# Designing a minibinder for a Jeotgalicoccus DUF1027 protein

The target is a DUF1027 domain-containing protein from Jeotgalicoccus.

Target sequence: MITIDHMNFELVENYRDAFDEKVFIEKYSELLNKYDYIVGDVGYEKLRLAGFYKNSKRKVEPDKRVNAIEEYLNEYCNFGCAYFILRKVSKQELKEQAEKSVPEPTEEVNEEAGS

Starting minibinder: PMTEEEWEALRRFLRSVFPNERRYARIMRYLRERKQWEKLYILLRRVPEDEFKVLVRIFFRRALQ

The predicted pose of the binder on its target:
Amino acid sequence: MITIDHMNFELVENYRDAFDEKVFIEKYSELLNKYDYIVGDVGYEKLRLAGFYKNSKRKVEPDKRVNAIEEYLNEYCNFGCAYFILRKVSKQELKEQAEKSVPEPTEEVNEEAGS
Amino acid sequence: PMTEEEWEALRRFLRSVFPNERRYARIMRYLRERKQWEKLYILLRRVPEDEFKVLVRIFFRRALQ
């Protein structure tokens, strides 16, 4: 779980270890506060951040919806390019997840338990 | 752990997203040989299906490269 400006994000994809919290915080802009997803890629040698809305969000352009993330990555982050995807998680959603007794993915190290 | 019903639902869903038989077989082997199914299970419970479909397409297109 990553926290910035009182918002909470979960790392739902981290291809080739693209996510570096310090670099992300340095690149973060308040203009990203409105999005539900943040995609970071290194397709042009430095980190770029792009925001996307939930598919259900009304009155937004289709290329700013989650459905457009795949095309975005195809255009700017070819095979082998490192990228990550963050999803904004509300405090209410975090509470509901905890009540279901499902481990939260905020630690992002649970895959090592299988080795 | 996933129940048999949850596993069947995930399998059916993945087949609909990846209709190619060879790709589907690789995905199923990947899930069973590694703990990646737990990650997908957690996401399945947290995101709407239409968004999960997108994340799944991205995950497997890149992770199996």

Nothing here is measured in a lab: every structure and every mutation's effect is a computed prediction.

## K35G, K53A and F59A

What happens when two binder lysines and a phenylalanine all shrink?

Prediction: Affinity is about the same, so the starting design remains the template, the best design so far. Neither lysine has a steady target contact. Phe59, in the binder's fourth helix, rests against target Glu13, while alanine only grazes Glu13 and Tyr83. Binder Arg46 also gains a salt bridge to target Glu93.

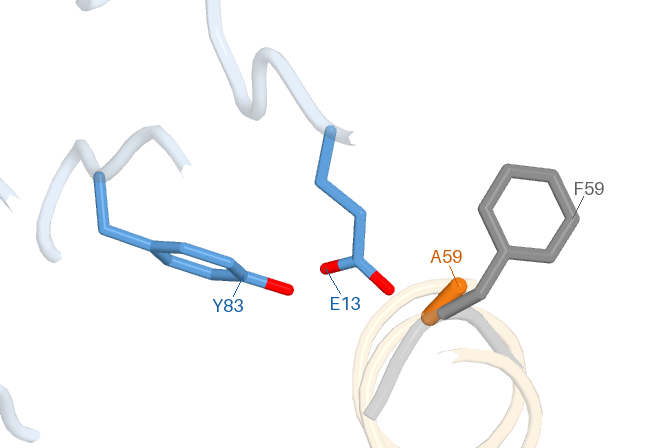
F59A near target Glu13 and Tyr83, with the old side chain gray, the new one orange and target residues blue. These views use one predicted model apiece and draw its polar contacts as dashes; the text goes by what most predictions agree on, which may be fewer bonds.

## E51L

How does leucine compare with glutamate in the binder's fourth helix?

Prediction: Affinity is lower, and the template stays. Glu51 hydrogen-bonds to target Tyr37 and the backbone of target Asn55. Leucine instead lies against target Val12, Tyr37, Val66 and Ile85, and the binder shifts. The hydrophobic contacts apparently cannot replace the hydrogen bonds.

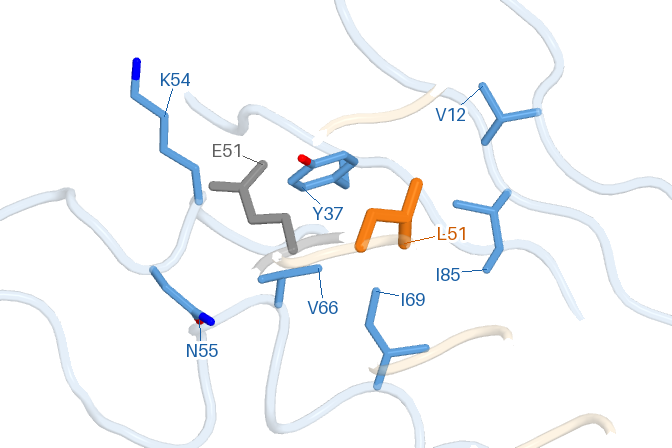
E51L among target Val12, Tyr37, Lys54, Asn55, Val66 and Ile85.

## V47L, L55P and R57E

What follows from changing a loop residue and two fourth-helix residues together?

Prediction: Binding is far weaker, with no reliable placement on the target, and the variant is dropped. In the template, Val47 touches target Arg87, Leu55 covers target Tyr37 and Ile85, and Arg57 pairs with target Glu70. Proline could disrupt the helix and glutamate could repel Glu70, but this variant cannot separate the causes.

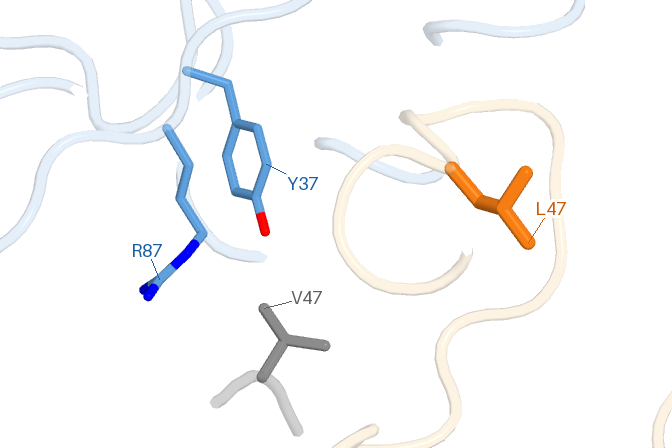
V47L near target Tyr37 and Arg87, with the variant laid onto the template's pose.

## V47L

What does the loop mutation do alone?

Prediction: V47L by itself weakens binding greatly, again leaving the complex uncertain, and is not kept. Leucine branches farther from the backbone than valine, a shape that may fit poorly beside target Arg87.

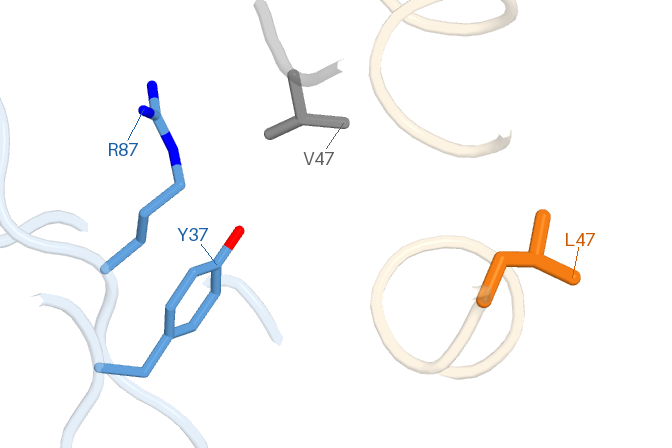
V47L alone, laid onto the template's pose beside target Tyr37 and Arg87.

## D50L, I58K and R62K

How does the fourth helix respond to a leucine and two lysines?

Prediction: Affinity falls steeply, no dependable pose emerges, and the template is unchanged. Its Asp50 hydrogen-bonds to target Asn55, and its Arg62 leans on target Tyr15. Ile58 nestles among target Ile69, Glu70, Leu73, Tyr83 and Ile85. A charge in that largely hydrophobic patch could be costly, though any of the mutations may contribute.

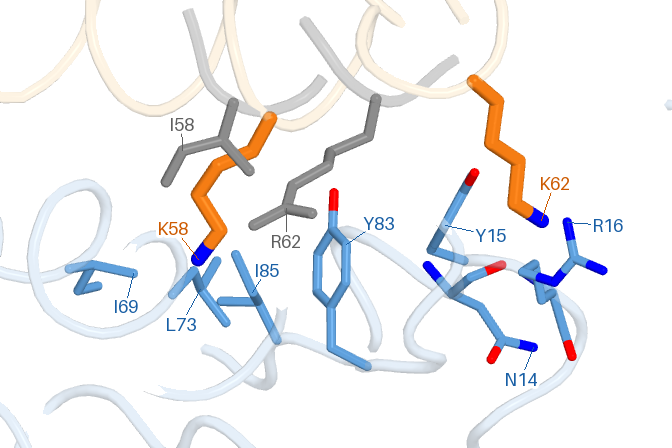
I58K and R62K laid onto the template's pose, near target Tyr15, Ile69, Leu73, Tyr83 and Ile85.

## R62Q

What if binder Arg62 becomes a neutral, polar residue?

Prediction: Binding strength hardly moves, so the template keeps arginine. Where arginine lies against target Tyr15, glutamine hydrogen-bonds to it and touches target Phe79. A positive charge seems unnecessary here.

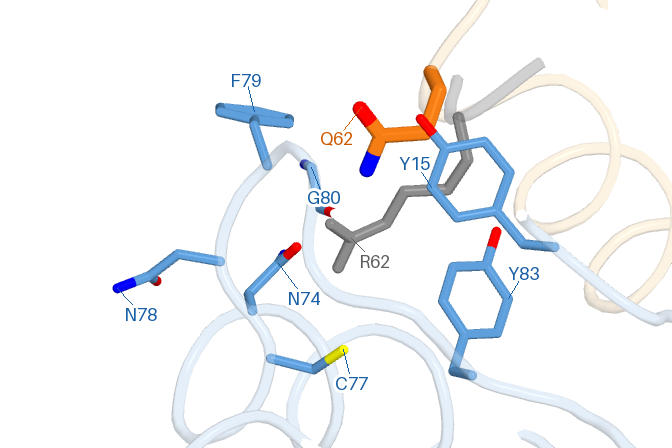
R62Q near target Tyr15, Asn74, Phe79 and Tyr83.

## K39R

Does it matter which basic residue sits at position 39, in the binder's third helix?

Prediction: Affinity is essentially unchanged, and lysine stays. Lys39 has no lasting target contact, whereas arginine hydrogen-bonds to the backbone of target Val12. An added hydrogen bond need not help, perhaps because it must compete with water.

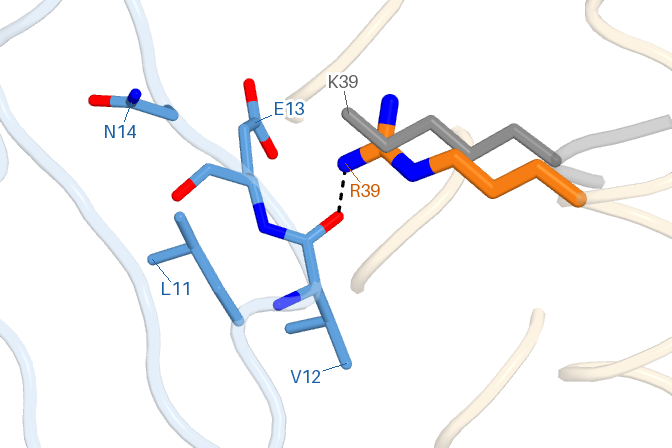
K39R beside target Leu11, Val12, Glu13 and Asn14.

## K35L, E51L and R62N

How does E51L behave alongside mutations at binder positions 35 and 62?

Prediction: This variant binds far more weakly, has no well-defined pose, and is set aside. It removes Glu51's hydrogen bonds to target Tyr37 and Asn55 and shortens the residue facing target Tyr15. Since E51L alone does less harm, the other mutations may add to the loss, although Lys35 has no steady target contact.

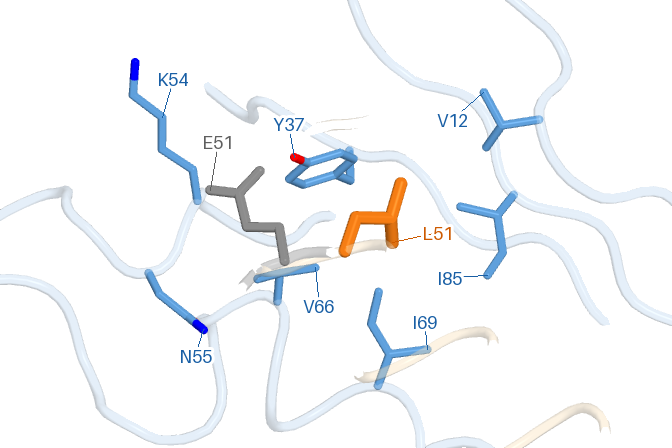
E51L near target Val12, Tyr37, Asn55 and Val66.

## V47I

How does isoleucine fare in the binder's loop?

Prediction: V47I strengthens binding and becomes part of the template. Both valine and isoleucine rest on target Arg87, so the contacts alone do not explain the gain. Unlike leucine, isoleucine keeps valine's branch next to the backbone, which may preserve the loop's shape while adding hydrophobic surface.

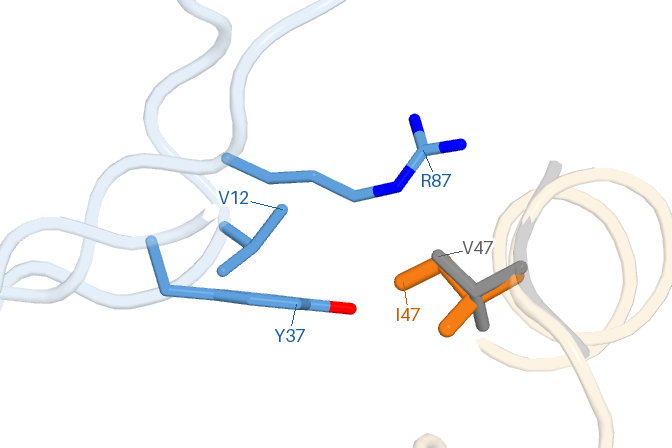
V47I near target Val12, Tyr37 and Arg87.

## F59A

What happens when only the ring of binder Phe59 is removed from this template?

Prediction: Affinity stays level, and phenylalanine is retained. Alanine trades the ring's contact with target Glu13 for a faint brush with Glu13 and Tyr83. Binder Arg61 gains a salt bridge to target Glu70, while binder Ile58 loses target Ile85. The ring appears dispensable in this setting.

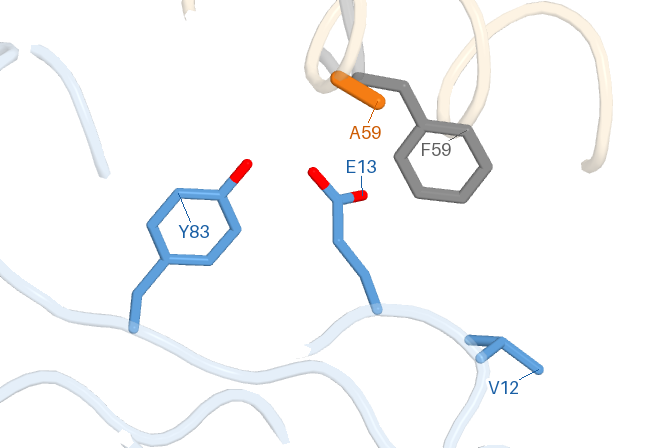
F59A near target Val12, Glu13 and Tyr83.

## I58F, R61S and R62V

What comes of enlarging binder Ile58 while shortening two nearby arginines?

Prediction: Affinity is much lower, with no trustworthy docking, so the template stands. Phenylalanine may crowd the patch around target Ile69 and Leu73. Serine probably cannot reproduce Arg61's hydrogen bonds to target Asn74 and the Cys77 backbone, and valine's side chain cannot hydrogen-bond to target Tyr15. Their separate effects are unknown.

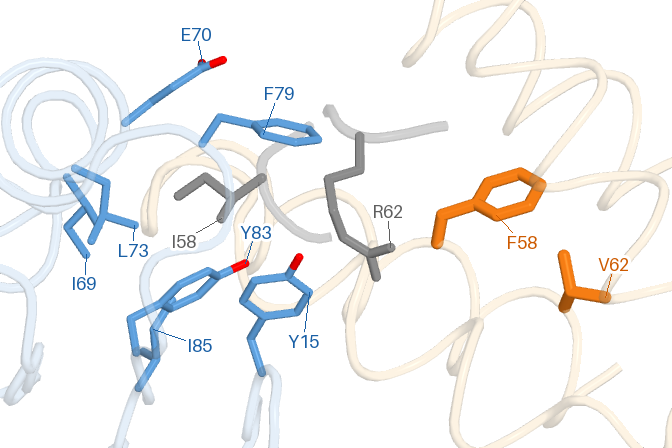
I58F and R62V laid onto the template's pose, near target Tyr15, Ile69, Leu73, Phe79 and Tyr83.

## D50S

What does a small hydroxyl do in place of binder Asp50's carboxylate?

Prediction: D50S sharply weakens binding and is discarded. Aspartate hydrogen-bonds to Asn55 in a target loop, whereas the serine variant finds no convincing pose. Being polar is apparently not enough, and aspartate's charge or shape may matter.

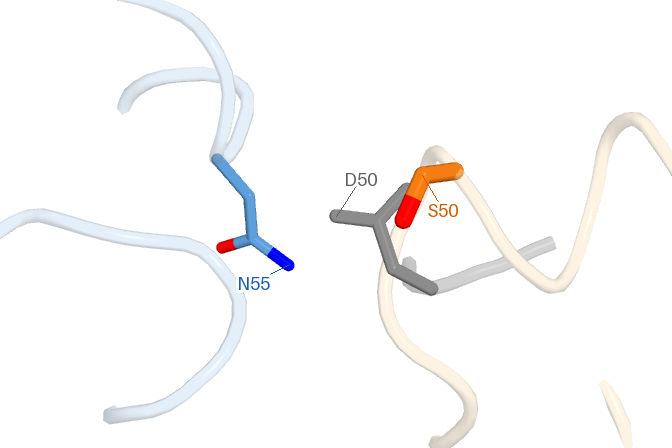
D50S beside target Asn55, with the variant laid onto the template's pose.

## R46T

What if threonine replaces a salt-bridging arginine in the binder's third helix?

Prediction: Affinity is higher, and R46T joins the template. Arg46 pairs with target Glu10 and hydrogen-bonds to target Gln97, while threonine only skims target Arg87, Glu93 and Gln97. The binder shifts: its Phe59 moves from target Glu13 to Tyr15, its Arg61 pairs with target Glu70, and its Ile58 loses target Leu73 and Ile85. The gain may come from this reseating.

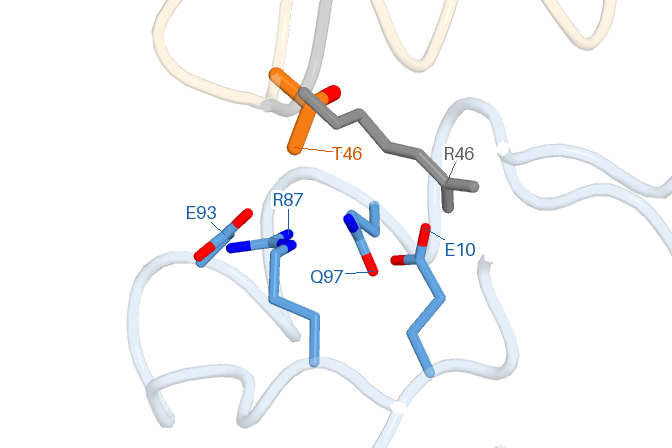
R46T near target Glu10, Arg87, Glu93 and Gln97.

## F52Q

What is the effect of making binder Phe52, in the fourth helix, polar?

Prediction: Binding weakens greatly, so phenylalanine stays. Neither residue makes steady target contact, yet the pose shifts, separating binder Ile47, Phe59 and Arg61 from target Val12, Tyr15 and Glu70, respectively. Phe52 may support the binder's own fold and so position the residues that do touch.

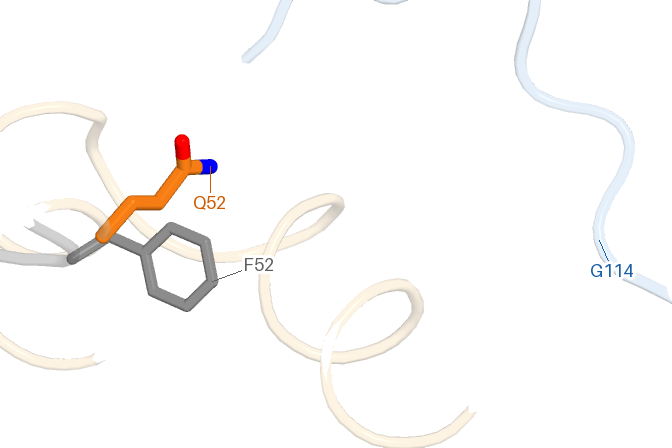
F52Q with target Gly114.

## L55R

How does arginine compare with the binder's Leu55?

Prediction: Affinity drops heavily, the binder has no clear placement, and leucine is kept. Leu55 lies against Ile85 on a target strand. A long, charged side chain probably suits that hydrophobic surface poorly.

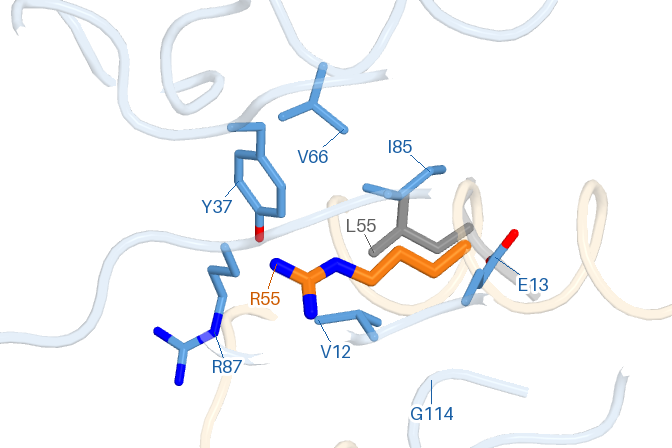
L55R laid onto the template's pose, near target Val12, Tyr37, Val66, Ile85 and Arg87.

## D50E

What happens if binder position 50 keeps its charge but grows by one carbon?

Prediction: Glutamate lowers affinity and is not adopted. It scarcely touches target Asn55, to which aspartate hydrogen-bonds. The pose shifts, and binder Arg57 loses its salt bridge to target Glu70. Length seems to matter as well as charge.

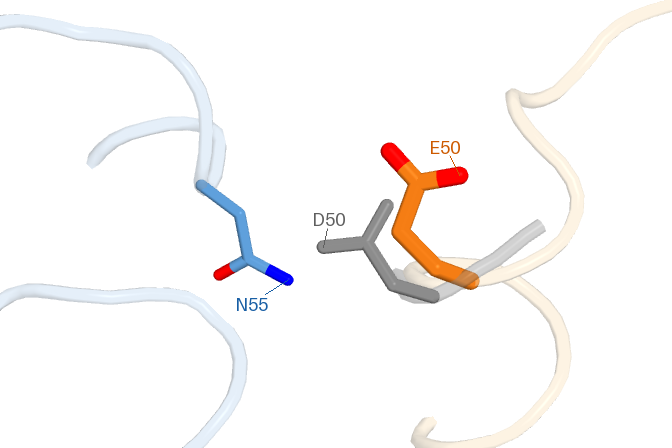
D50E beside target Asn55.

## T46S

Does the methyl group of binder Thr46 make a difference?

Prediction: Binding is weaker with serine, so threonine remains. Both residues just graze target Arg87, Glu93 and Gln97, but with serine, binder Ile47 loses contact with target Val12. The methyl group may help position the neighboring loop.

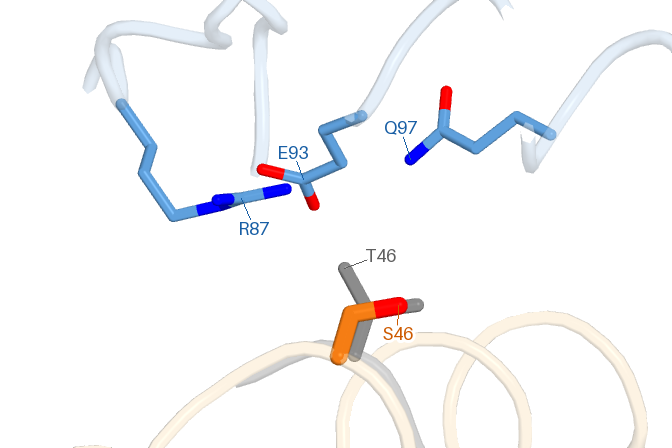
T46S near target Arg87, Glu93 and Gln97.

## P1S, I42R and E51D

What results from changing the binder's first residue, adding a third-helix arginine and shortening Glu51?

Prediction: Together these strengthen binding, and all three enter the template. Position 1 has no steady target contact either way. Ile42 has none either, but Arg42 forms a salt bridge to target Glu10. Asp51 keeps glutamate's hydrogen bonds to target Tyr37 and the Asn55 backbone, and adds one to the Asn55 side chain. Binder Asp50 now bonds to that asparagine through its own backbone, and binder Leu55 gains target Val66. Both I42R and E51D are plausible contributors, but neither is tested alone.

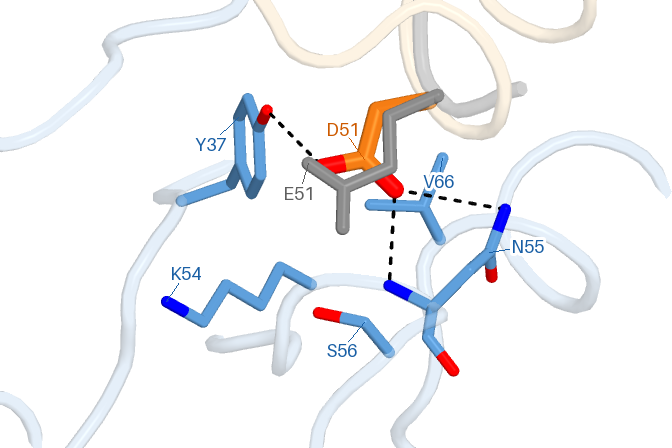
E51D among target Tyr37, Lys54, Asn55, Ser56 and Val66.

## D50S in the updated template

How does serine fare now that binder Asp50 contacts target Asn55 through its backbone?

Prediction: Affinity is lower, though by less than with the earlier D50S, and aspartate stays. The backbone hydrogen bond survives, so that contact does not explain the loss. Binder Leu55 loses target Val66 while binder Ile58 gains target Tyr83, suggesting that aspartate helps set how the helix lies.

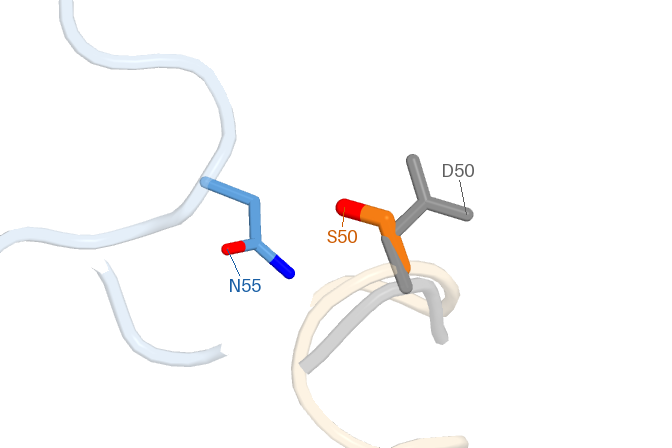
D50S beside target Asn55.

## What this target wants from a binder

The best design carries P1S, I42R, R46T, V47I and E51D. It is predicted to bind far more strongly than the starting design, with a confidently modelled interface.

Final sequence: SMTEEEWEALRRFLRSVFPNERRYARIMRYLRERKQWEKLYRLLRTIPEDDFKVLVRIFFRRALQ

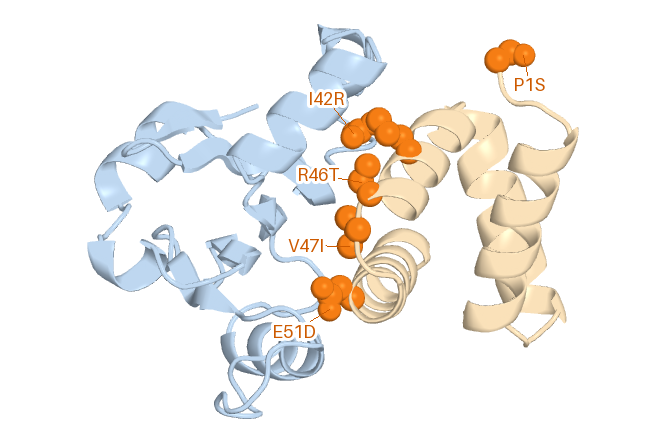
The final complex, with the target pale blue, the binder pale orange and side chains that differ from the start shown as orange spheres.

The predictions favor an interface carried by the binder's fourth helix and the loop before it. Position 47 suits isoleucine, against target Val12 and Arg87. Position 50 prefers aspartate to serine or glutamate. Position 51 suits an acidic residue that hydrogen-bonds to target Tyr37 and Asn55. Along the helix, aliphatic side chains cover the target: binder Val54 and Leu55 meet target Val66, and binder Ile58 meets target Ile69 and Glu70, although position 58 is never varied alone.

In the third helix, threonine is favored at position 46 over arginine or serine. Binder Arg42 and Arg61 pair with target Glu10 and Glu70, though their individual worth is untested. Positions 39, 59 and 62 look more forgiving, accepting arginine, alanine and glutamine, respectively, in earlier templates.

The predictions argue against leucine at binder position 47 or 51, arginine at 55, and glutamine in place of Phe52, which matters despite having no steady contact with the target.